# A nanobody against the KH-like domain of Der

The binder covers a helical face and a neighboring loop on the KH-like domain of the GTPase Der from Chloroherpeton thalassium. The face mixes aromatic and basic side chains, while the loop is rich in proline and serine.

Target: MKIDTSRLNNLMLNDIKRTPPSSKSGKEIKIKYLTQLATEPPLFGLFAGNPQLIEEHYKRFLERKLREHFGFEGTPIELKFRRK

Starting nanobody: QVQLVESGGGLVQVGGSLRLSCVVSGSTVSNAWMGWYRQAPGKRREMVADIDSDGYGYYAGSVKGRFTISRDNAKKTSYLQMNNVKPEDTGVYYCRLSRGRSYWGQGTQVTVSS

Backbone model:
């Protein structure tokens, strides 16, 4: 399933703004945007300034939000952080 | 000024239970992570549990199934229920409030004795 990029960002960036990541160092992490990189299995890229500082459990939070908005129930999804 | 105050620490026997509380003042909590971290002597501070703004809890593998994090936004309080404690759970437990920026409590000692 291919998700419209505008819809993906509108929903996910709102979740991120509401519940921002904390960093291991205490520095603010700016998440820029997401994009869908593949469909089978669904693969999402999240682009941020300092993605290496994002705590591992924040990835699980984002995966939960992806499932809430777009489904994928019972389907493995992959989320990769990338430097912008 | 944001302040976080932990309570509920102390001595507990192996296999026992303990409940930690963290009260936040000087900030809202509704759009924040409320978490618990711990530090044993000679080790780095590690994540134990964190609860998101929707009330969903995330746990370190070493405590999953034994510890439960919860929050009461009306009381600006998070709780860590520690069950079936082990000697390796000994350490100083810090609560954290995070809304991009992090705020930390002073810590409360938990000591697991046999």
């Amino acid at each position: 399933m291919k998700i419209d990029t505008s819809r993906l960002n509108n929903l996910m960036l709102n979740d991120i703004k509401r519940t921002p990541p904390s960093s291991k160092s205490g520095k603010e992490i700016k998440i820029k945007y997401l994009t869908q990189l593949a469909t089978e299995p669904p693969l999402f890229g999240l682009f941020a300034g300092n993605p290496q500082l994002i705590e591992e459990h924040y990835k699980r939070f984002l995966e939960r939000k992806l499932r809430e908005h777009f489904g994928f129930e019972g389907t493995p999804i992959e989320l990769k952080f990338r430097r912008k | 000024q944001v302040q976080l105050v932990e309570s509920g620490g102390g001595l507990v026997q192996v296999g026992g239970s303990l409940r930690l509380s963290c009260v936040v003042s000087g900030s809202t909590v509704s759009n924040a992570w409320m978490g618990w971290y711990r530090q044993a002597p000679g080790k780095r501070r590690e994540m134990v549990a964190d609860i998101d703004s929707d009330g969903y809890g995330y746990y370190a593998g070493s405590v999953k199934g034994r510890f439960t994090i919860s929050r009461d936004n009306a009381k600006k309080t998070s709780y860590l229920q520690m069950n079936n404690v082990k000697p390796e759970d000994t350490g100083v437990y810090y609560c954290r409030l995070s809304r991009g920026r992090s705020y930390w409590g002073q810590g409360t000692q938990v000591t697991v004795s046999s």

Numbering is sequential along each chain, without an antibody scheme. All structures and outcomes here are computed, and none has been tested experimentally.

The target's helix presents His57, Tyr58, Arg60, Phe61, Arg64 and Lys65, with Glu55 just before it, and the loop begins at Thr19. Each step modifies the baseline, the best design so far. Substituted residues are always the binder's.

## Ser53 to Val, Tyr56 to His, Tyr58 to Glu

Together, these CDR2 substitutions are computed to be strongly unfavorable. Ser53 hydrogen-bonds to target Thr19, Tyr56 lies against target Arg64, and Tyr58 covers target His57, Arg60 and Phe61 while hydrogen-bonding to Arg64. The variant has no reliable placement, and the causes cannot be separated.

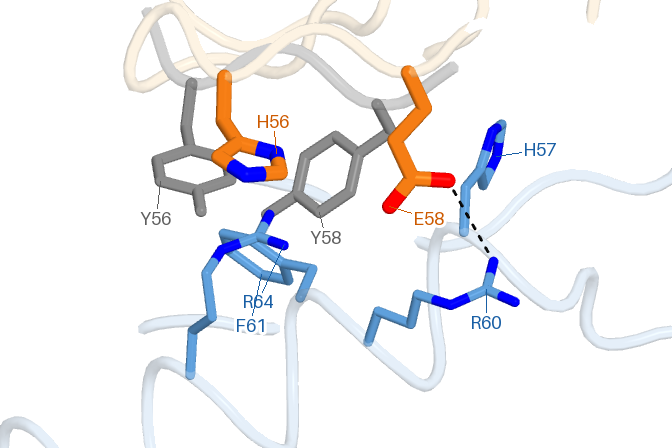
Tyr58 to Glu and Tyr56 to His beside target His57, Arg60, Phe61 and Arg64, with old side chains gray, new ones orange and target residues blue. The close-ups each come from a single predicted structure, whose polar contacts are dashed; the text goes by what most predictions agree on, which may be fewer bonds.

## Asn31 to His, Tyr59 to Arg

This CDR1 and CDR2 pair leaves predicted affinity essentially unchanged. Both positions are peripheral: old and new side chains merely graze target Arg18 and Arg60, respectively, with His31 also brushing Pro20. The baseline stays.

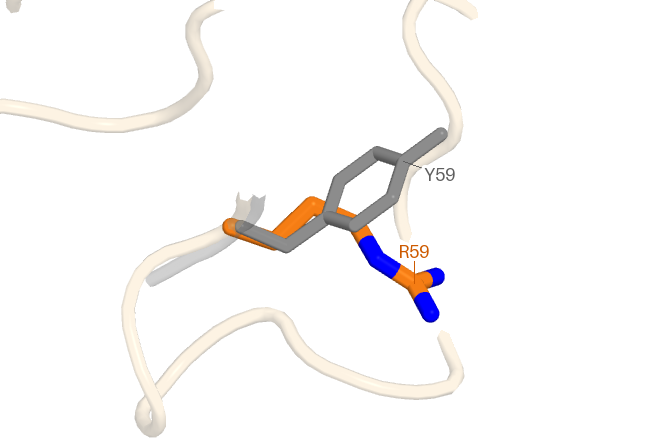
Tyr59 to Arg, with no target residue near enough to draw.

## Asp52 to Asn, Arg99 to Leu, Gly100 to Phe

Predicted affinity is far lower with these substitutions, and the pose becomes uncertain. In CDR2, Asp52 rests on target Phe61 and forms a salt bridge with Arg64, which neutral Asn cannot do. That is a plausible cause, though the CDR3 changes at lightly engaged positions beside target Pro20 may contribute.

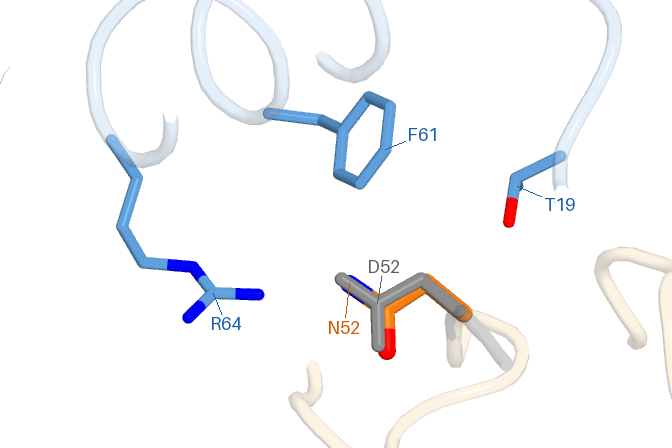
Asp52 to Asn near target Thr19, Phe61 and Arg64.

## Ser53 to Leu, Tyr58 to Asn, Arg96 to Gln

This combination is expected to hurt badly, and no dependable complex emerges. It removes the Ser53 hydroxyl, the Tyr58 ring and the charge on CDR3's Arg96, which pairs with target Glu55 and hydrogen-bonds to Ser22. Any of these could matter.

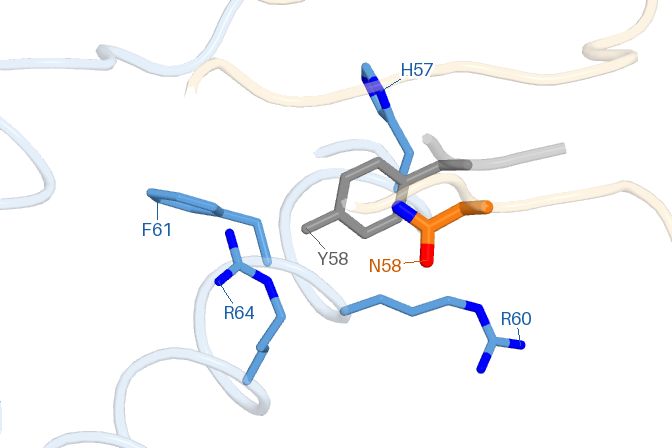
Tyr58 to Asn near target His57, Arg60, Phe61 and Arg64.

## Tyr58 to Asp

Alone, Tyr58 to Asp is computed to be highly unfavorable, leaving no credible pose. An acid might seem suited to the target's Arg60 and Arg64, but charge apparently cannot replace a broad ring lying across the helix.

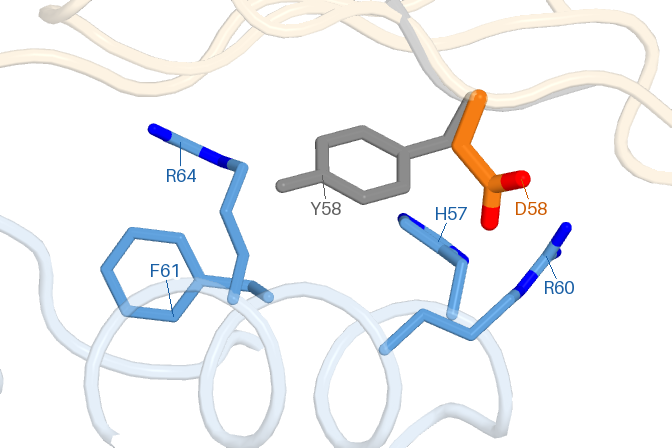
Tyr58 to Asp, laid onto the baseline's pose, near target His57, Arg60, Phe61 and Arg64.

## Ser98 to Leu

With Leu at this CDR3 position, predicted affinity is much lower. Ser98 hydrogen-bonds to target Ser22, whereas the variant cannot be placed reliably. Leu lacks the hydroxyl and may crowd the loop.

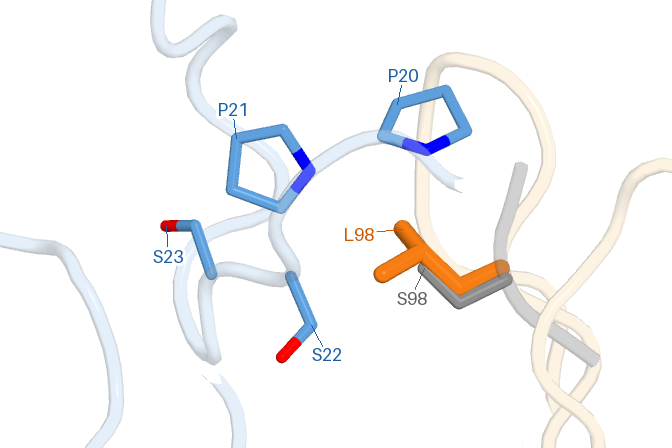
Ser98 to Leu beside target Pro20, Pro21, Ser22 and Ser23.

## Ser98 to Asp

Asp here is expected to hurt severely, again without a trustworthy pose. It could accept a hydrogen bond from target Ser22, so polarity alone seems insufficient. Both replacements suggest a preference for something small and neutral.

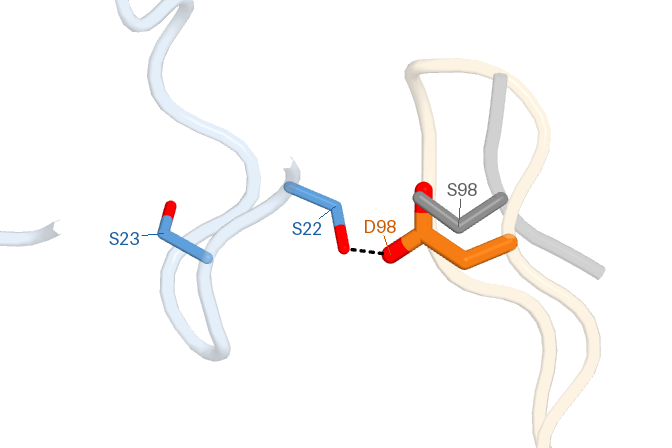
Ser98 to Asp beside target Ser22 and Ser23.

## Tyr56 to Asp

This CDR2 substitution makes predicted affinity far lower and the placement uncertain. Tyr56 lies against target Arg64, which already pairs with binder Asp52 and Asp54. A ring against the arginine probably offers more than another carboxylate.

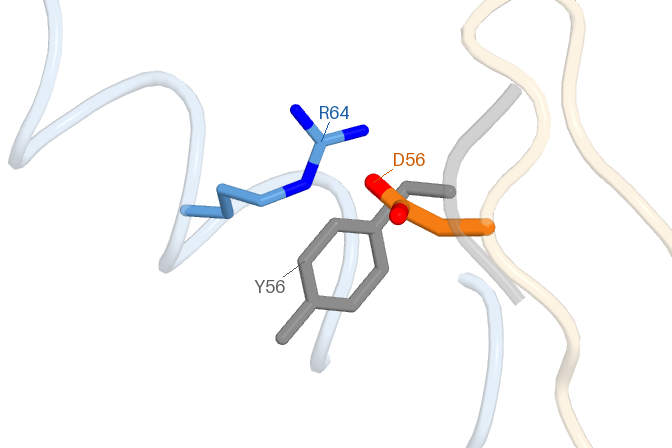
Tyr56 to Asp beside target Arg64.

## Arg99 to Trp

Trp at this CDR3 position is expected to help. Where Arg only brushes target Pro20, Trp packs against it and hydrogen-bonds to the backbone of target Arg18. Aromatic rings stack well on proline, which may explain the gain. Binder Asp54 also loses its like-charge approach to target Glu68. Trp99 enters the baseline.

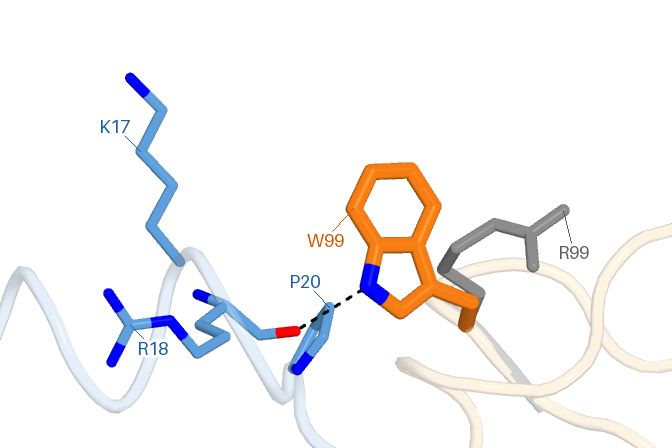
Arg99 to Trp near target Lys17, Arg18 and Pro20.

## Asp52 to Tyr

Replacing Asp52 with Tyr is computed to be very unfavorable, and the complex is poorly defined. Like Asn, Tyr cannot form the salt bridge to target Arg64, and its bulk may also fit poorly against Phe61.

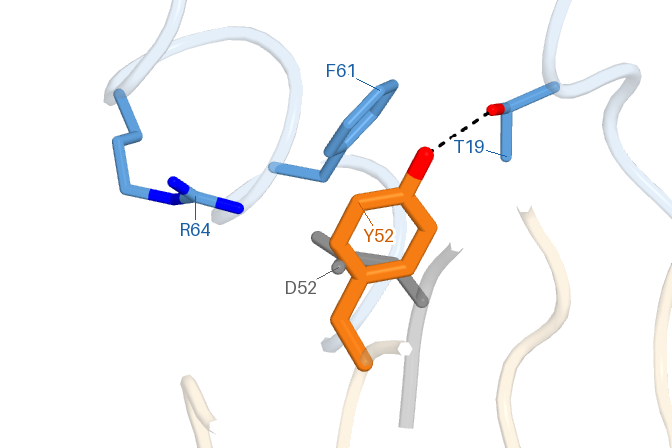
Asp52 to Tyr near target Thr19, Phe61 and Arg64.

## Gly100 to Leu, Ser102 to Ala

Predicted affinity is lower for this CDR3 pair, so the baseline stays. Leu100 packs against target Pro20, which Gly only skims, while position 102 remains marginal near target Ser23. Binder Arg96 loses its hydrogen bond to target Ser22, but the contacts do not clearly explain the decline.

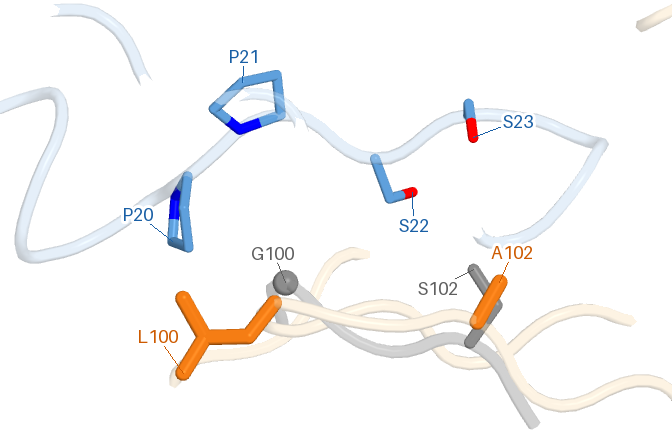
Gly100 to Leu and Ser102 to Ala beside target Pro20 through Ser23.

## Asn31 to Asp, Tyr56 to Glu, Trp99 to Arg

These substitutions, spanning all three CDRs, are expected to hurt greatly and yield no convincing pose. Asn31 is peripheral, and Arg99 restores the starting residue at the cost of Trp's packing on target Pro20. Glu56 is the likeliest cause, since Asp there is also unfavorable.

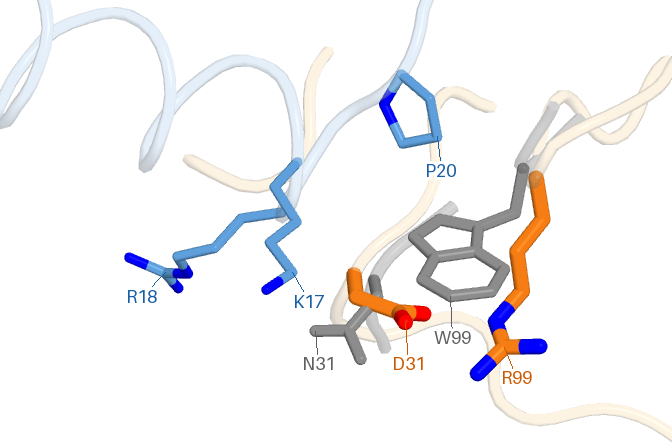
Trp99 to Arg and Asn31 to Asp near target Lys17, Arg18 and Pro20.

## Gly57 to Asp, Tyr58 to Arg

This CDR2 pair is computed to be sharply unfavorable, with no settled placement. Gly57 has no consistent target contact, though its flexibility may matter. Arg58 removes the ring and would bring positive charge toward target Arg60 and Arg64.

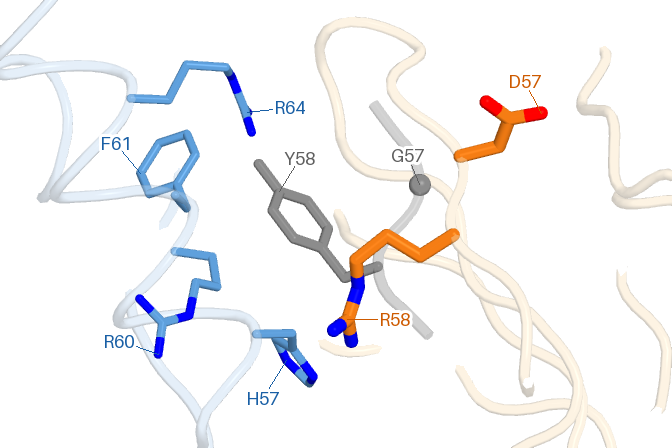
Tyr58 to Arg and Gly57 to Asp near target His57, Arg60, Phe61 and Arg64.

## Tyr58 to Trp

With Trp at 58, predicted affinity is much lower. The larger ring keeps target Arg60 but loses His57, Phe61 and Arg64. Binder Asn31 and Gly100 gain contacts around the target loop, while Trp33, framework Met47 and Arg96 lose some. The binder seems to shift, suggesting that shape matters beyond aromaticity.

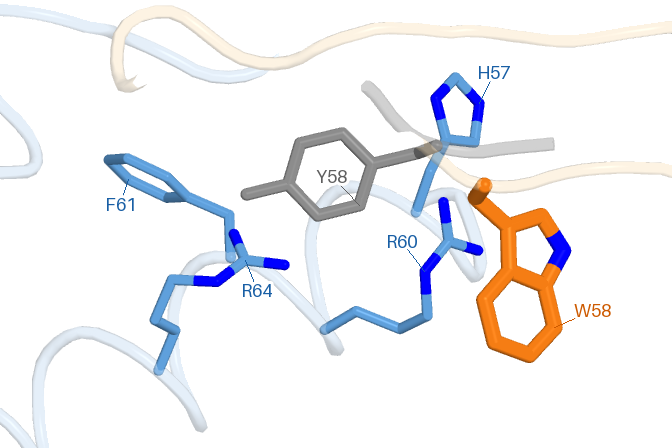
Tyr58 to Trp near target His57, Arg60, Phe61 and Arg64.

## Trp33 to Phe, Ser102 to Ala

Together, these substitutions are computed to be favorable, and both join the baseline. In CDR1, Phe33 retains the packing on target Thr19, His57, Tyr58 and Phe61, without Trp's hydrogen bond to the Pro20 backbone. Ala102 stays marginal.

The backbones of binder Asn31 and Gly100 now hydrogen-bond to target Thr19 and Pro20, respectively, so the smaller ring may let the loop settle closer, although neither substitution is isolated. The gain comes despite binder Tyr58 and Arg96 losing hydrogen bonds to target Arg64 and Ser22, and binder Asp54 again nearing target Glu68.

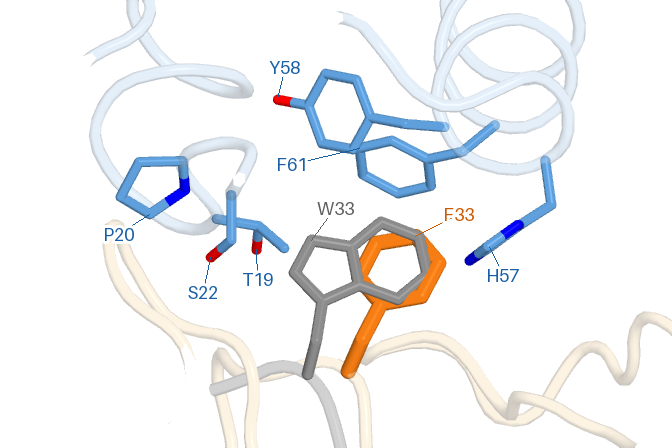
Trp33 to Phe among target Thr19, Pro20, Ser22, His57, Tyr58 and Phe61.

## Ser53 to Pro, Trp99 to Arg

Predicted affinity barely moves with this pair, and the baseline stays. Pro53 trades a hydrogen bond to target Thr19 for packing. Arg99 keeps the bond to the target's Arg18 backbone but gives up packing on Pro20. The effects may cancel, or both may be small.

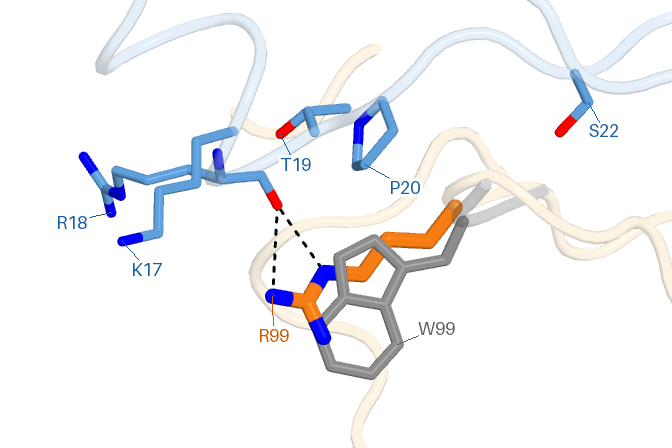
Trp99 to Arg near target Lys17, Arg18, Thr19, Pro20 and Ser22.

## Val29 to Ile, Ser53 to Pro, Gly100 to Leu

Predicted affinity is higher with these substitutions, and all are kept. Position 29 in CDR1 has no lasting target contact either way. Pro53 replaces the serine's hydrogen bond with packing on target Thr19 and Phe61. Leu100 packs on target Pro20, and its backbone bond moves from Pro20 to Ser22.

Binder Ala102 gains packing and a backbone hydrogen bond with target Lys24, while binder Met47 and Tyr58 leave target His57. A closer fit to the loop may explain the gain, but no single substitution can be credited. Leu100 with Ala102 is unfavorable in the earlier baseline, so context appears to matter.

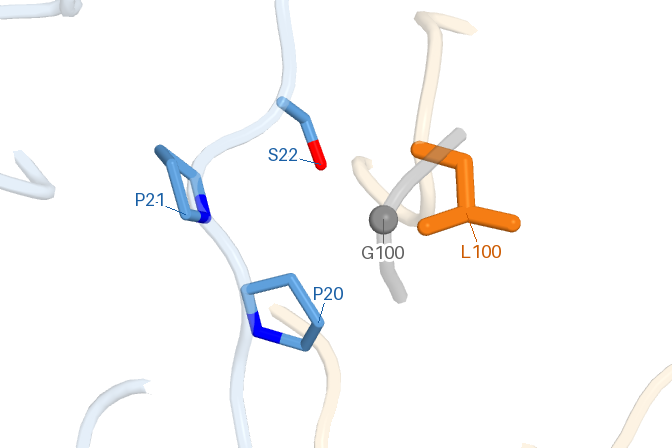
Gly100 to Leu beside target Pro20, Pro21 and Ser22.

## The resulting design

The best design carries Ile29, Phe33, Pro53, Trp99, Leu100 and Ala102. Its interface is confidently modelled, and its predicted affinity is far higher than at the start.

Final sequence: QVQLVESGGGLVQVGGSLRLSCVVSGSTISNAFMGWYRQAPGKRREMVADIDPDGYGYYAGSVKGRFTISRDNAKKTSYLQMNNVKPEDTGVYYCRLSWLRAYWGQGTQVTVSS

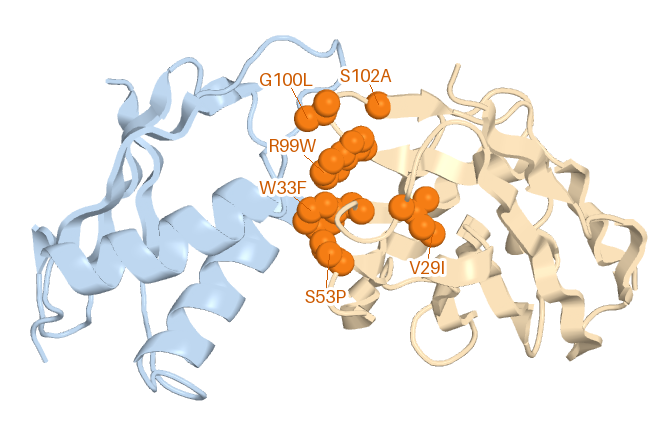
The whole final complex, with the target pale blue, the binder pale orange and substituted side chains as orange spheres.

## What this target wants

On the helix, the predictions favor acids at binder positions 52 and 54, facing target Arg64 and Lys65, and tyrosines at 56 and 58, against target Arg64 and Arg60. Binder Asp50 holds target His57, and binder Arg96 pairs with target Glu55, though neither is varied alone.

Between helix and loop, they favor a compact aromatic at binder position 33 and, in combination, Pro53 against target Thr19 and Phe61. Along the loop, they favor Trp99 on target Pro20, joined in the final context by Leu100, with backbone hydrogen bonds to target Thr19, Ser22 and Lys24.

They argue against removing the charge of binder Asp52, replacing binder Tyr58 even with Trp, or enlarging binder Ser98. Although the helix is basic, exchanging the binder's tyrosines for acids is predicted to weaken binding greatly.